# Mutating a minibinder against NrdR

The target is the transcriptional repressor NrdR from Desulfotalea psychrophila.

Target sequence: MKCPYCGHLDNKVIDSRINKDATITRRRRSCLACDQRFTTYERLEVMFPMLVKKDGRREAWDRHKLVVGIEKACEKRAVSRDKIDEFVDDIEHMLQDYGAKEISSSIVGEWVMERLPALDEVAYVRFASVYRQFKDVDEFMSELKNLLDARGGGDD

Starting binder sequence: GYKVEIVIEEYPKEVDGELRRAARVHVEVSKGDREISLEFELPDNFTRENLERLAELFVEIMKRALQ

All structures and outcomes here are computed predictions, plausible but untested by experiment.

## Mutant 1

With Leu54→Val + Ala65→Glu in the binder's helix, computed binding goes down sharply. Leu54 rests against target Val137, Phe140 and Met141, while binder Ala65 grazes target Arg77 and Val122. The mutant has no reliable pose, so explanations are tentative: valine may be too short for that hydrophobic patch, and it suits helices less well. The start remains the running best.

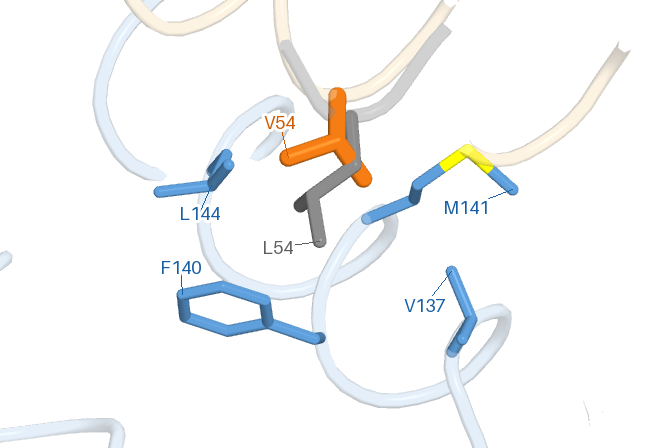
Leu54→Val, with the old side chain gray, the new orange, and target Val137, Phe140, Met141 and Leu144 blue. Each close-up shows one of several predicted models, with close polar atoms joined by dashes; the text goes by what most predictions agree on, which may be fewer bonds.

## Mutant 2

Leu57→Tyr + Ile61→Trp makes the modelled interface deteriorate severely. On the binder's helix, Leu57 meets target Met141, Leu144 and Lys145, and Ile61 nestles among target Val125, Leu144, Leu147 and Leu148. No convincing complex emerges, perhaps because bulky rings cannot fit where these aliphatic side chains sit.

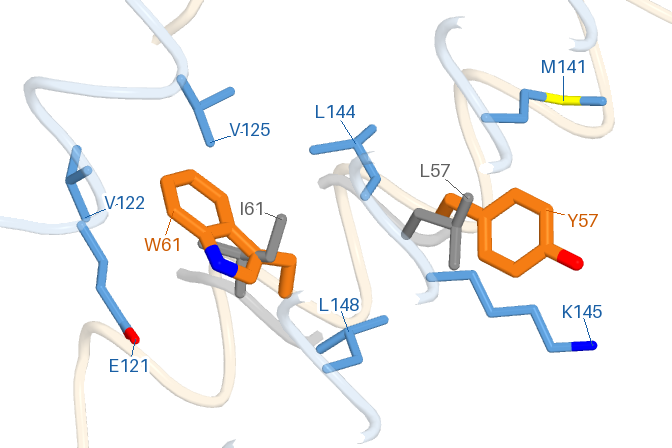
Leu57→Tyr + Ile61→Trp near target Val125, Met141, Leu144 and Leu148.

## Mutant 3

Leu38→Ile + Leu54→Asn + Ala65→Tyr sends computed binding far down. Leu38, on the binder's third strand, normally lies against target Val125 and Arg126, but the mutant cannot be placed with confidence. Burying polar asparagine near target Phe140 could be costly, though altered branching at 38 or bulk at 65 may also contribute.

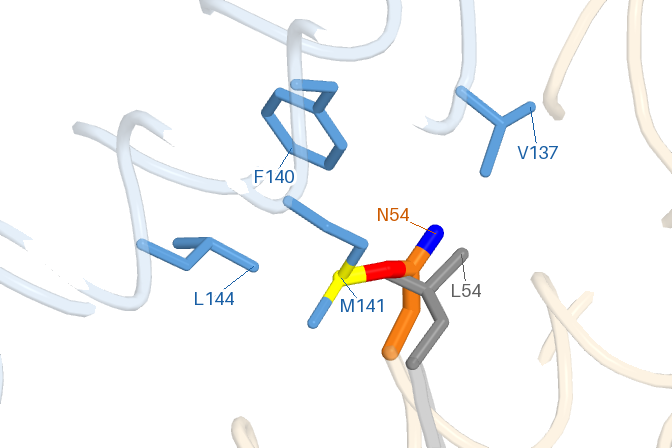
Leu54→Asn beside target Val137, Phe140 and Met141.

## Mutant 4

Under Leu38→Lys + Phe58→Ser + Ala65→Glu, the modelled interface deteriorates greatly. The binder's helical Phe58 covers target Val125, Phe140 and Leu144. Serine would leave that greasy surface unfilled, and lysine would bring a positive charge near target Arg126. Either might explain why no dependable pose is found.

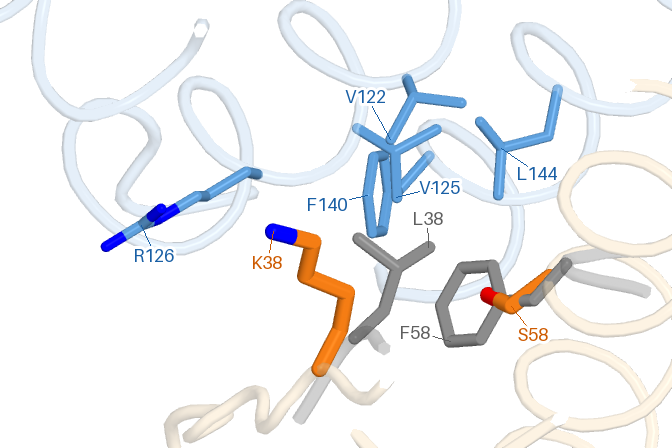
Leu38→Lys + Phe58→Ser with target Val125, Arg126, Phe140 and Leu144.

## Mutant 5

With Ile36→Leu + Phe40→Met, computed binding goes up, and this mutant becomes the running best. Both positions lie on the binder's third strand. Residue 36 shifts from target Val122 to Lys76 and Arg77, whose long stems offer nonpolar surface. Residue 40 keeps target Ser129 but trades Val125 and Arg126 for Phe140. Flexible methionine may settle well against that ring, although neither mutation is tested alone.

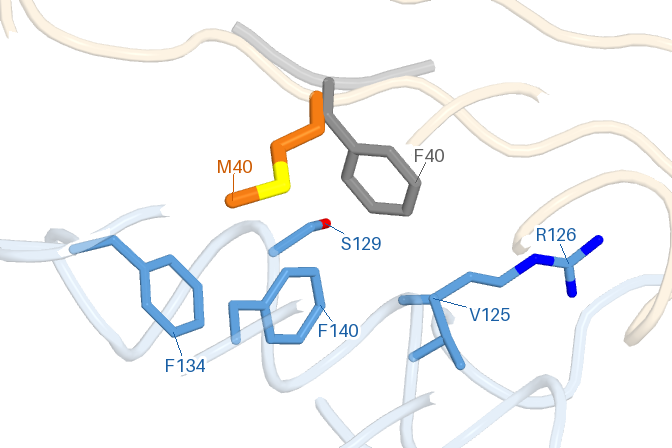
Phe40→Met among target Val125, Arg126, Ser129 and Phe140.

## Mutant 6

Asn50→Met + Leu57→Lys + Phe58→Asn drives computed binding steeply down. Binder Asn50 touches target Val137 and Met141, and farther along the binder's helix Leu57 and Phe58 share target Leu144. The mutant's placement is uncertain, plausibly because charged and polar groups now interrupt the hydrophobic face.

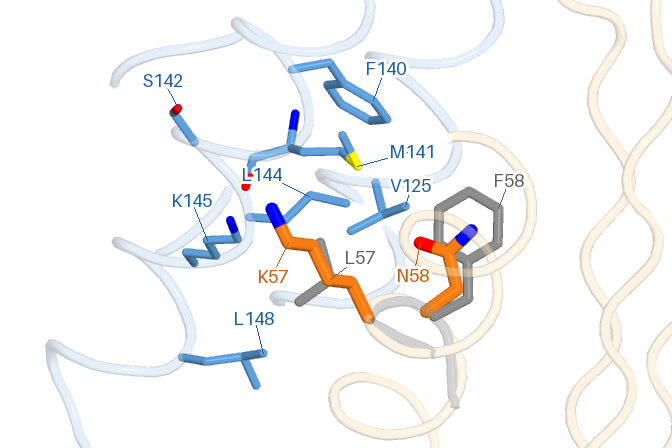
Leu57→Lys + Phe58→Asn, laid onto the earlier pose, near target Phe140, Met141, Leu144 and Lys145.

## Mutant 7

After Glu35→Arg + Leu42→Tyr + Leu54→Arg, the modelled interface deteriorates drastically. On the binder's strand, Glu35 forms a salt bridge with target Lys76, and Leu42 leans on target Val137. No trustworthy pose remains. Arginine could turn attraction into repulsion at 35 and, at 54, bury a charge against target Phe140 and Met141.

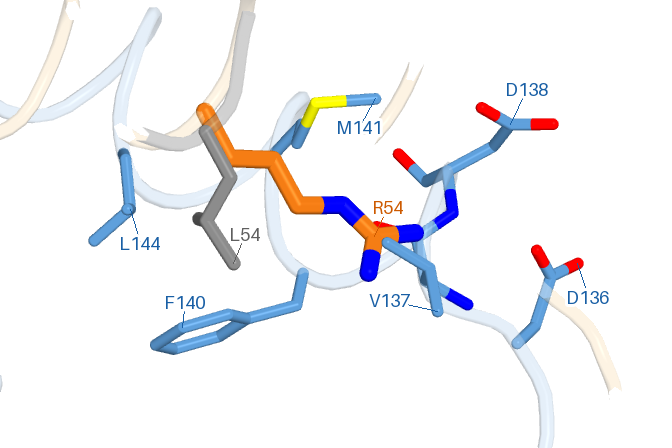
Leu54→Arg, superimposed on the earlier pose, beside target Val137, Phe140 and Met141.

## Mutant 8

For Asn45→Thr + Leu54→Phe, computed binding goes down by a wide margin. The binder's loop residue Asn45 hydrogen-bonds to the backbone of target Lys135, whereas threonine only brushes target Phe134 and Val137. Binder Phe54 keeps target Phe140 and Met141 and adds Leu144, but binder Phe58 loses target Phe140. The new ring may crowd its neighbour, gaining contact at that residue's expense.

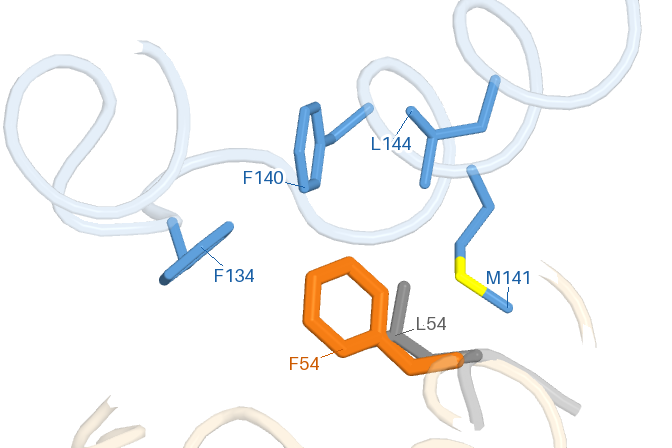
Leu54→Phe against target Phe134, Phe140, Met141 and Leu144.

## Mutant 9

Ser37→Arg + Arg53→Ala + Ala65→Tyr causes the modelled interface to deteriorate badly, leaving no credible pose. In the running best, binder Ser37 and Ala65 make backbone hydrogen bonds to target Arg126 and Arg77, respectively, while binder Arg53 skims target Met141. Backbone bonds still need compatible side chains nearby: arginine at 37 may repel target Arg126, and tyrosine may prevent close approach.

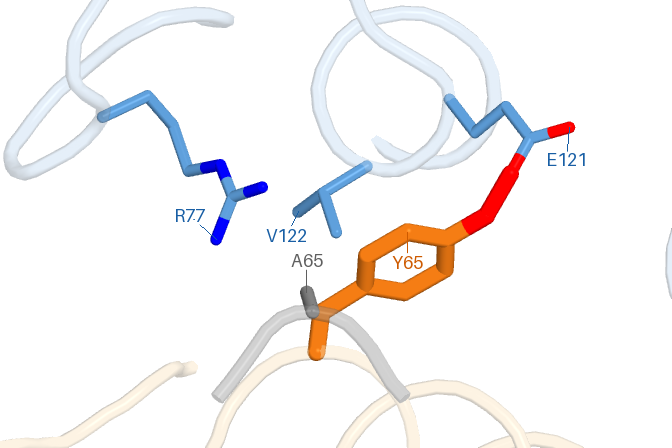
Ala65→Tyr near target Arg77, Glu121 and Val122.

## Mutant 10

Leu42→Val + Met62→Leu improves the modelled interface, and both mutations join the running best. On the binder's strand, the smaller Val42 still reaches target Val137. On its helix, Met62 has no lasting target contact, whereas Leu62 meets target Val122. This added hydrophobic packing is a reasonable explanation, but its effect cannot be separated from valine's.

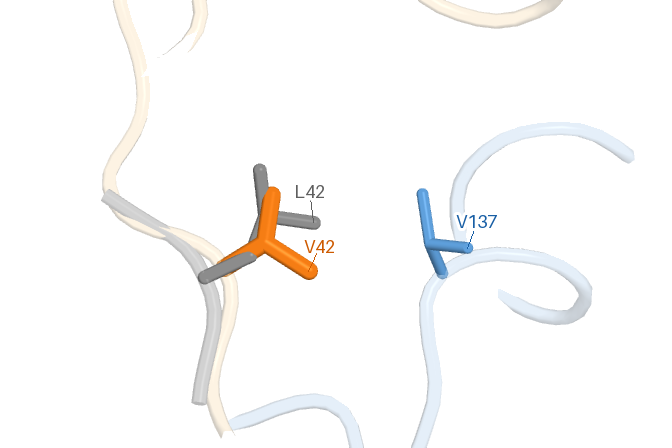
Leu42→Val next to target Val137.

## Mutant 11

With Leu38→Lys + Arg64→His, computed binding goes down heavily. The binder's helical Arg64 forms a salt bridge with target Glu121, hydrogen-bonds to the backbone of target Leu147 and Leu148, and lies along the latter. Histidine, shorter and mostly neutral, probably cannot do the same, while lysine again replaces the leucine facing target Val125 and Arg126. The mutant finds no clear docking position.

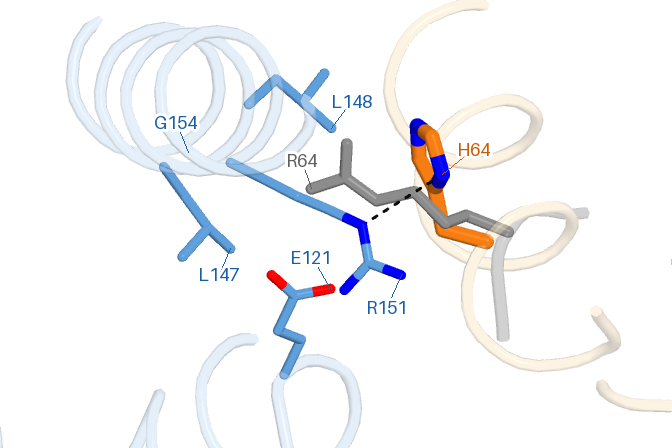
Arg64→His with target Glu121, Leu147, Leu148 and Arg151.

## Mutant 12

Phe58→Met + Ile61→Met makes the modelled interface deteriorate sharply. Binder residue 58 loses target Val125 and Phe140 and only just reaches Leu144. Binder residue 61 keeps target Leu147 and Leu148 but exchanges Val125 and Leu144 for Glu121. Methionine is hydrophobic too, so the result suggests that shape matters on this part of the helix.

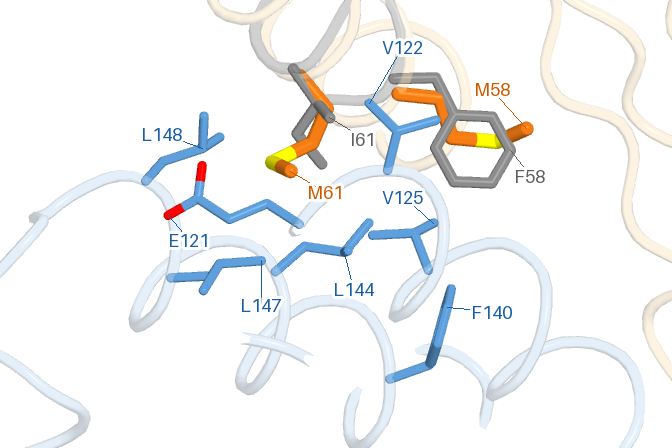
Phe58→Met + Ile61→Met among target Glu121, Val125, Phe140 and Leu144.

## Mutant 13

Asn45→Gln + Leu57→Trp takes computed binding a long way down. Binder residue 45 gives up packing against target Asp136 for glancing contact with Lys135 and Val137. Binder Trp57 retains leucine's partners and adds target Leu148. However, binder Ile61 loses target Val125, and binder Arg64 loses its hydrogen bond to the backbone of target Leu147. The large indole may wedge the helix away.

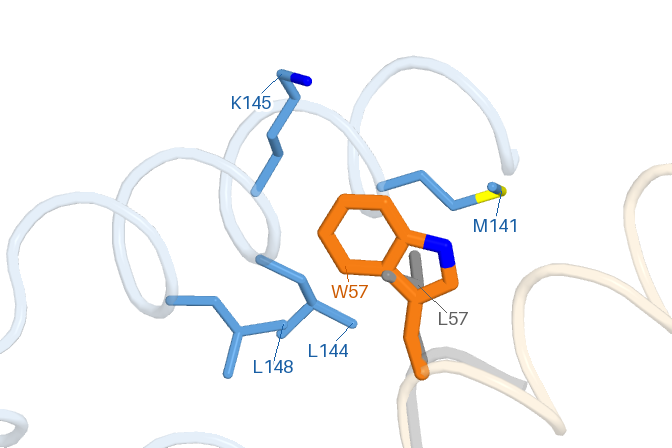
Leu57→Trp beside target Met141, Leu144, Lys145 and Leu148.

## Mutant 14

Under Leu36→Thr + Met40→Tyr + Asn50→Gln, computed binding goes up, giving a new running best. Binder Thr36 replaces packing against target Lys76 and Arg77 with a hydrogen bond to Arg77, and binder Tyr40 keeps target Ser129 and Phe140. Binder Gln50, longer than asparagine, retains target Val137, reaches Met141 and hydrogen-bonds to Asp138.

Elsewhere, binder Leu38 and Ile61 gain target Val122 and Leu147, respectively. Binder Glu35 loses its salt bridge to target Lys76, and binder Asn45 and Phe58 lose target Asp136 and Val125, respectively. The new hydrogen bonds and packing may outweigh these losses, though no single mutation can be credited.

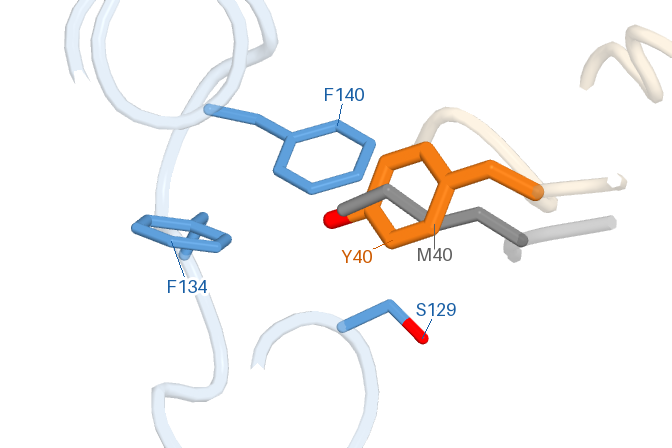
Met40→Tyr near target Ser129, Phe134 and Phe140.

## Mutant 15

After Tyr40→Ala + Arg64→Leu, the modelled interface deteriorates. Binder Ala40 still touches target Phe140 but no longer Ser129. Binder Leu64 keeps only the packing against target Arg151. Leucine's side chain can neither pair with target Glu121 nor donate hydrogen bonds to the target backbone, which likely contributes to the decline.

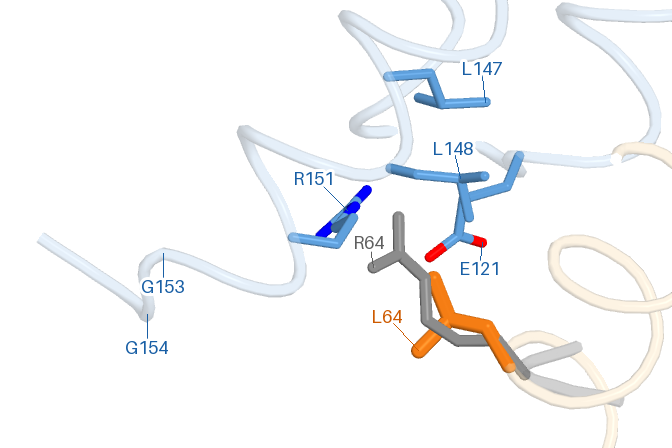
Arg64→Leu with target Glu121, Leu147, Leu148 and Arg151.

## Mutant 16

Glu35→Lys + Thr36→Ile + Ile61→Leu brings computed binding down. Binder position 35 has no steady partner before or after. Binder Ile36 cannot make threonine's hydrogen bond and merely grazes target Arg77, Val122 and Arg126. Binder Leu61 holds target Val125 and Leu148 but releases Leu144 and Leu147, and binder Leu38 loses target Val122. Both the missing hydroxyl and the shifted branch at 61 may matter.

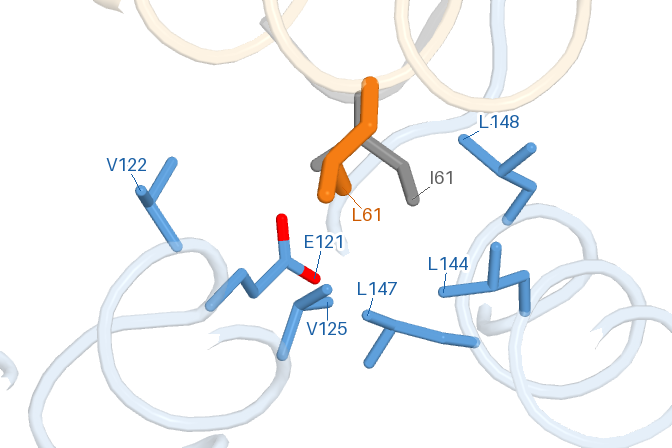
Ile61→Leu among target Val125, Leu144, Leu147 and Leu148.

## What the predictions favor

Mutant 14 is the overall best, with computed binding far above the start. Relative to that design, it carries Ile36→Thr + Phe40→Tyr + Leu42→Val + Asn50→Gln + Met62→Leu.

Final binder sequence: GYKVEIVIEEYPKEVDGELRRAARVHVEVSKGDRETSLEYEVPDNFTREQLERLAELFVEILKRALQ

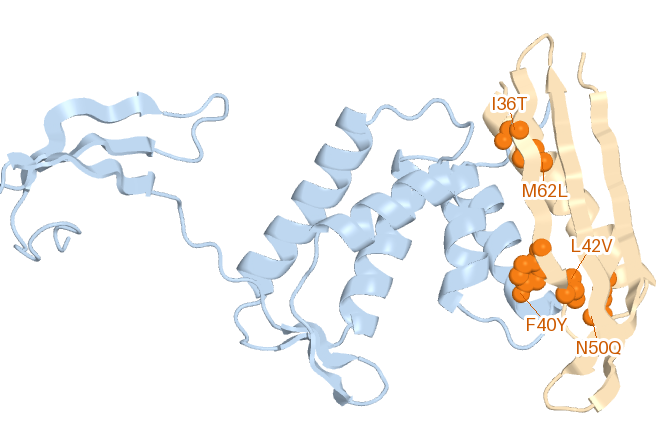
The final complex, with the target pale blue, the binder pale orange and side chains that differ from the start as orange spheres.

Because every mutant combines changes, preferences at single positions are inferences. The predictions favor a closely fitted hydrophobic face on the binder's helix: Leu54, Leu57, Phe58, Ile61 and Leu62, covering target Val122, Val125 and the nonpolar stripe from Val137 to Leu148. The binder's strand extends this face with Leu38, a sizeable side chain such as tyrosine at 40, and a compact aliphatic one at 42.

Around that core, they favor polar groups with specific partners: binder Thr36 with target Arg77, binder Gln50 with target Asp138, and binder Arg64 with target Glu121 and the backbone of Leu147 and Leu148. Binder Ser37 adds a backbone hydrogen bond to target Arg126.

They disfavor binders with charged or polar residues at 38, 54, 57 or 58, large rings at 54, 57, 61 or 65, or replacements for Arg64. Even conservative swaps at 54, 58 and 61 appear only in mutants with lower predicted binding, so the core seems to need matching shape as well as hydrophobicity.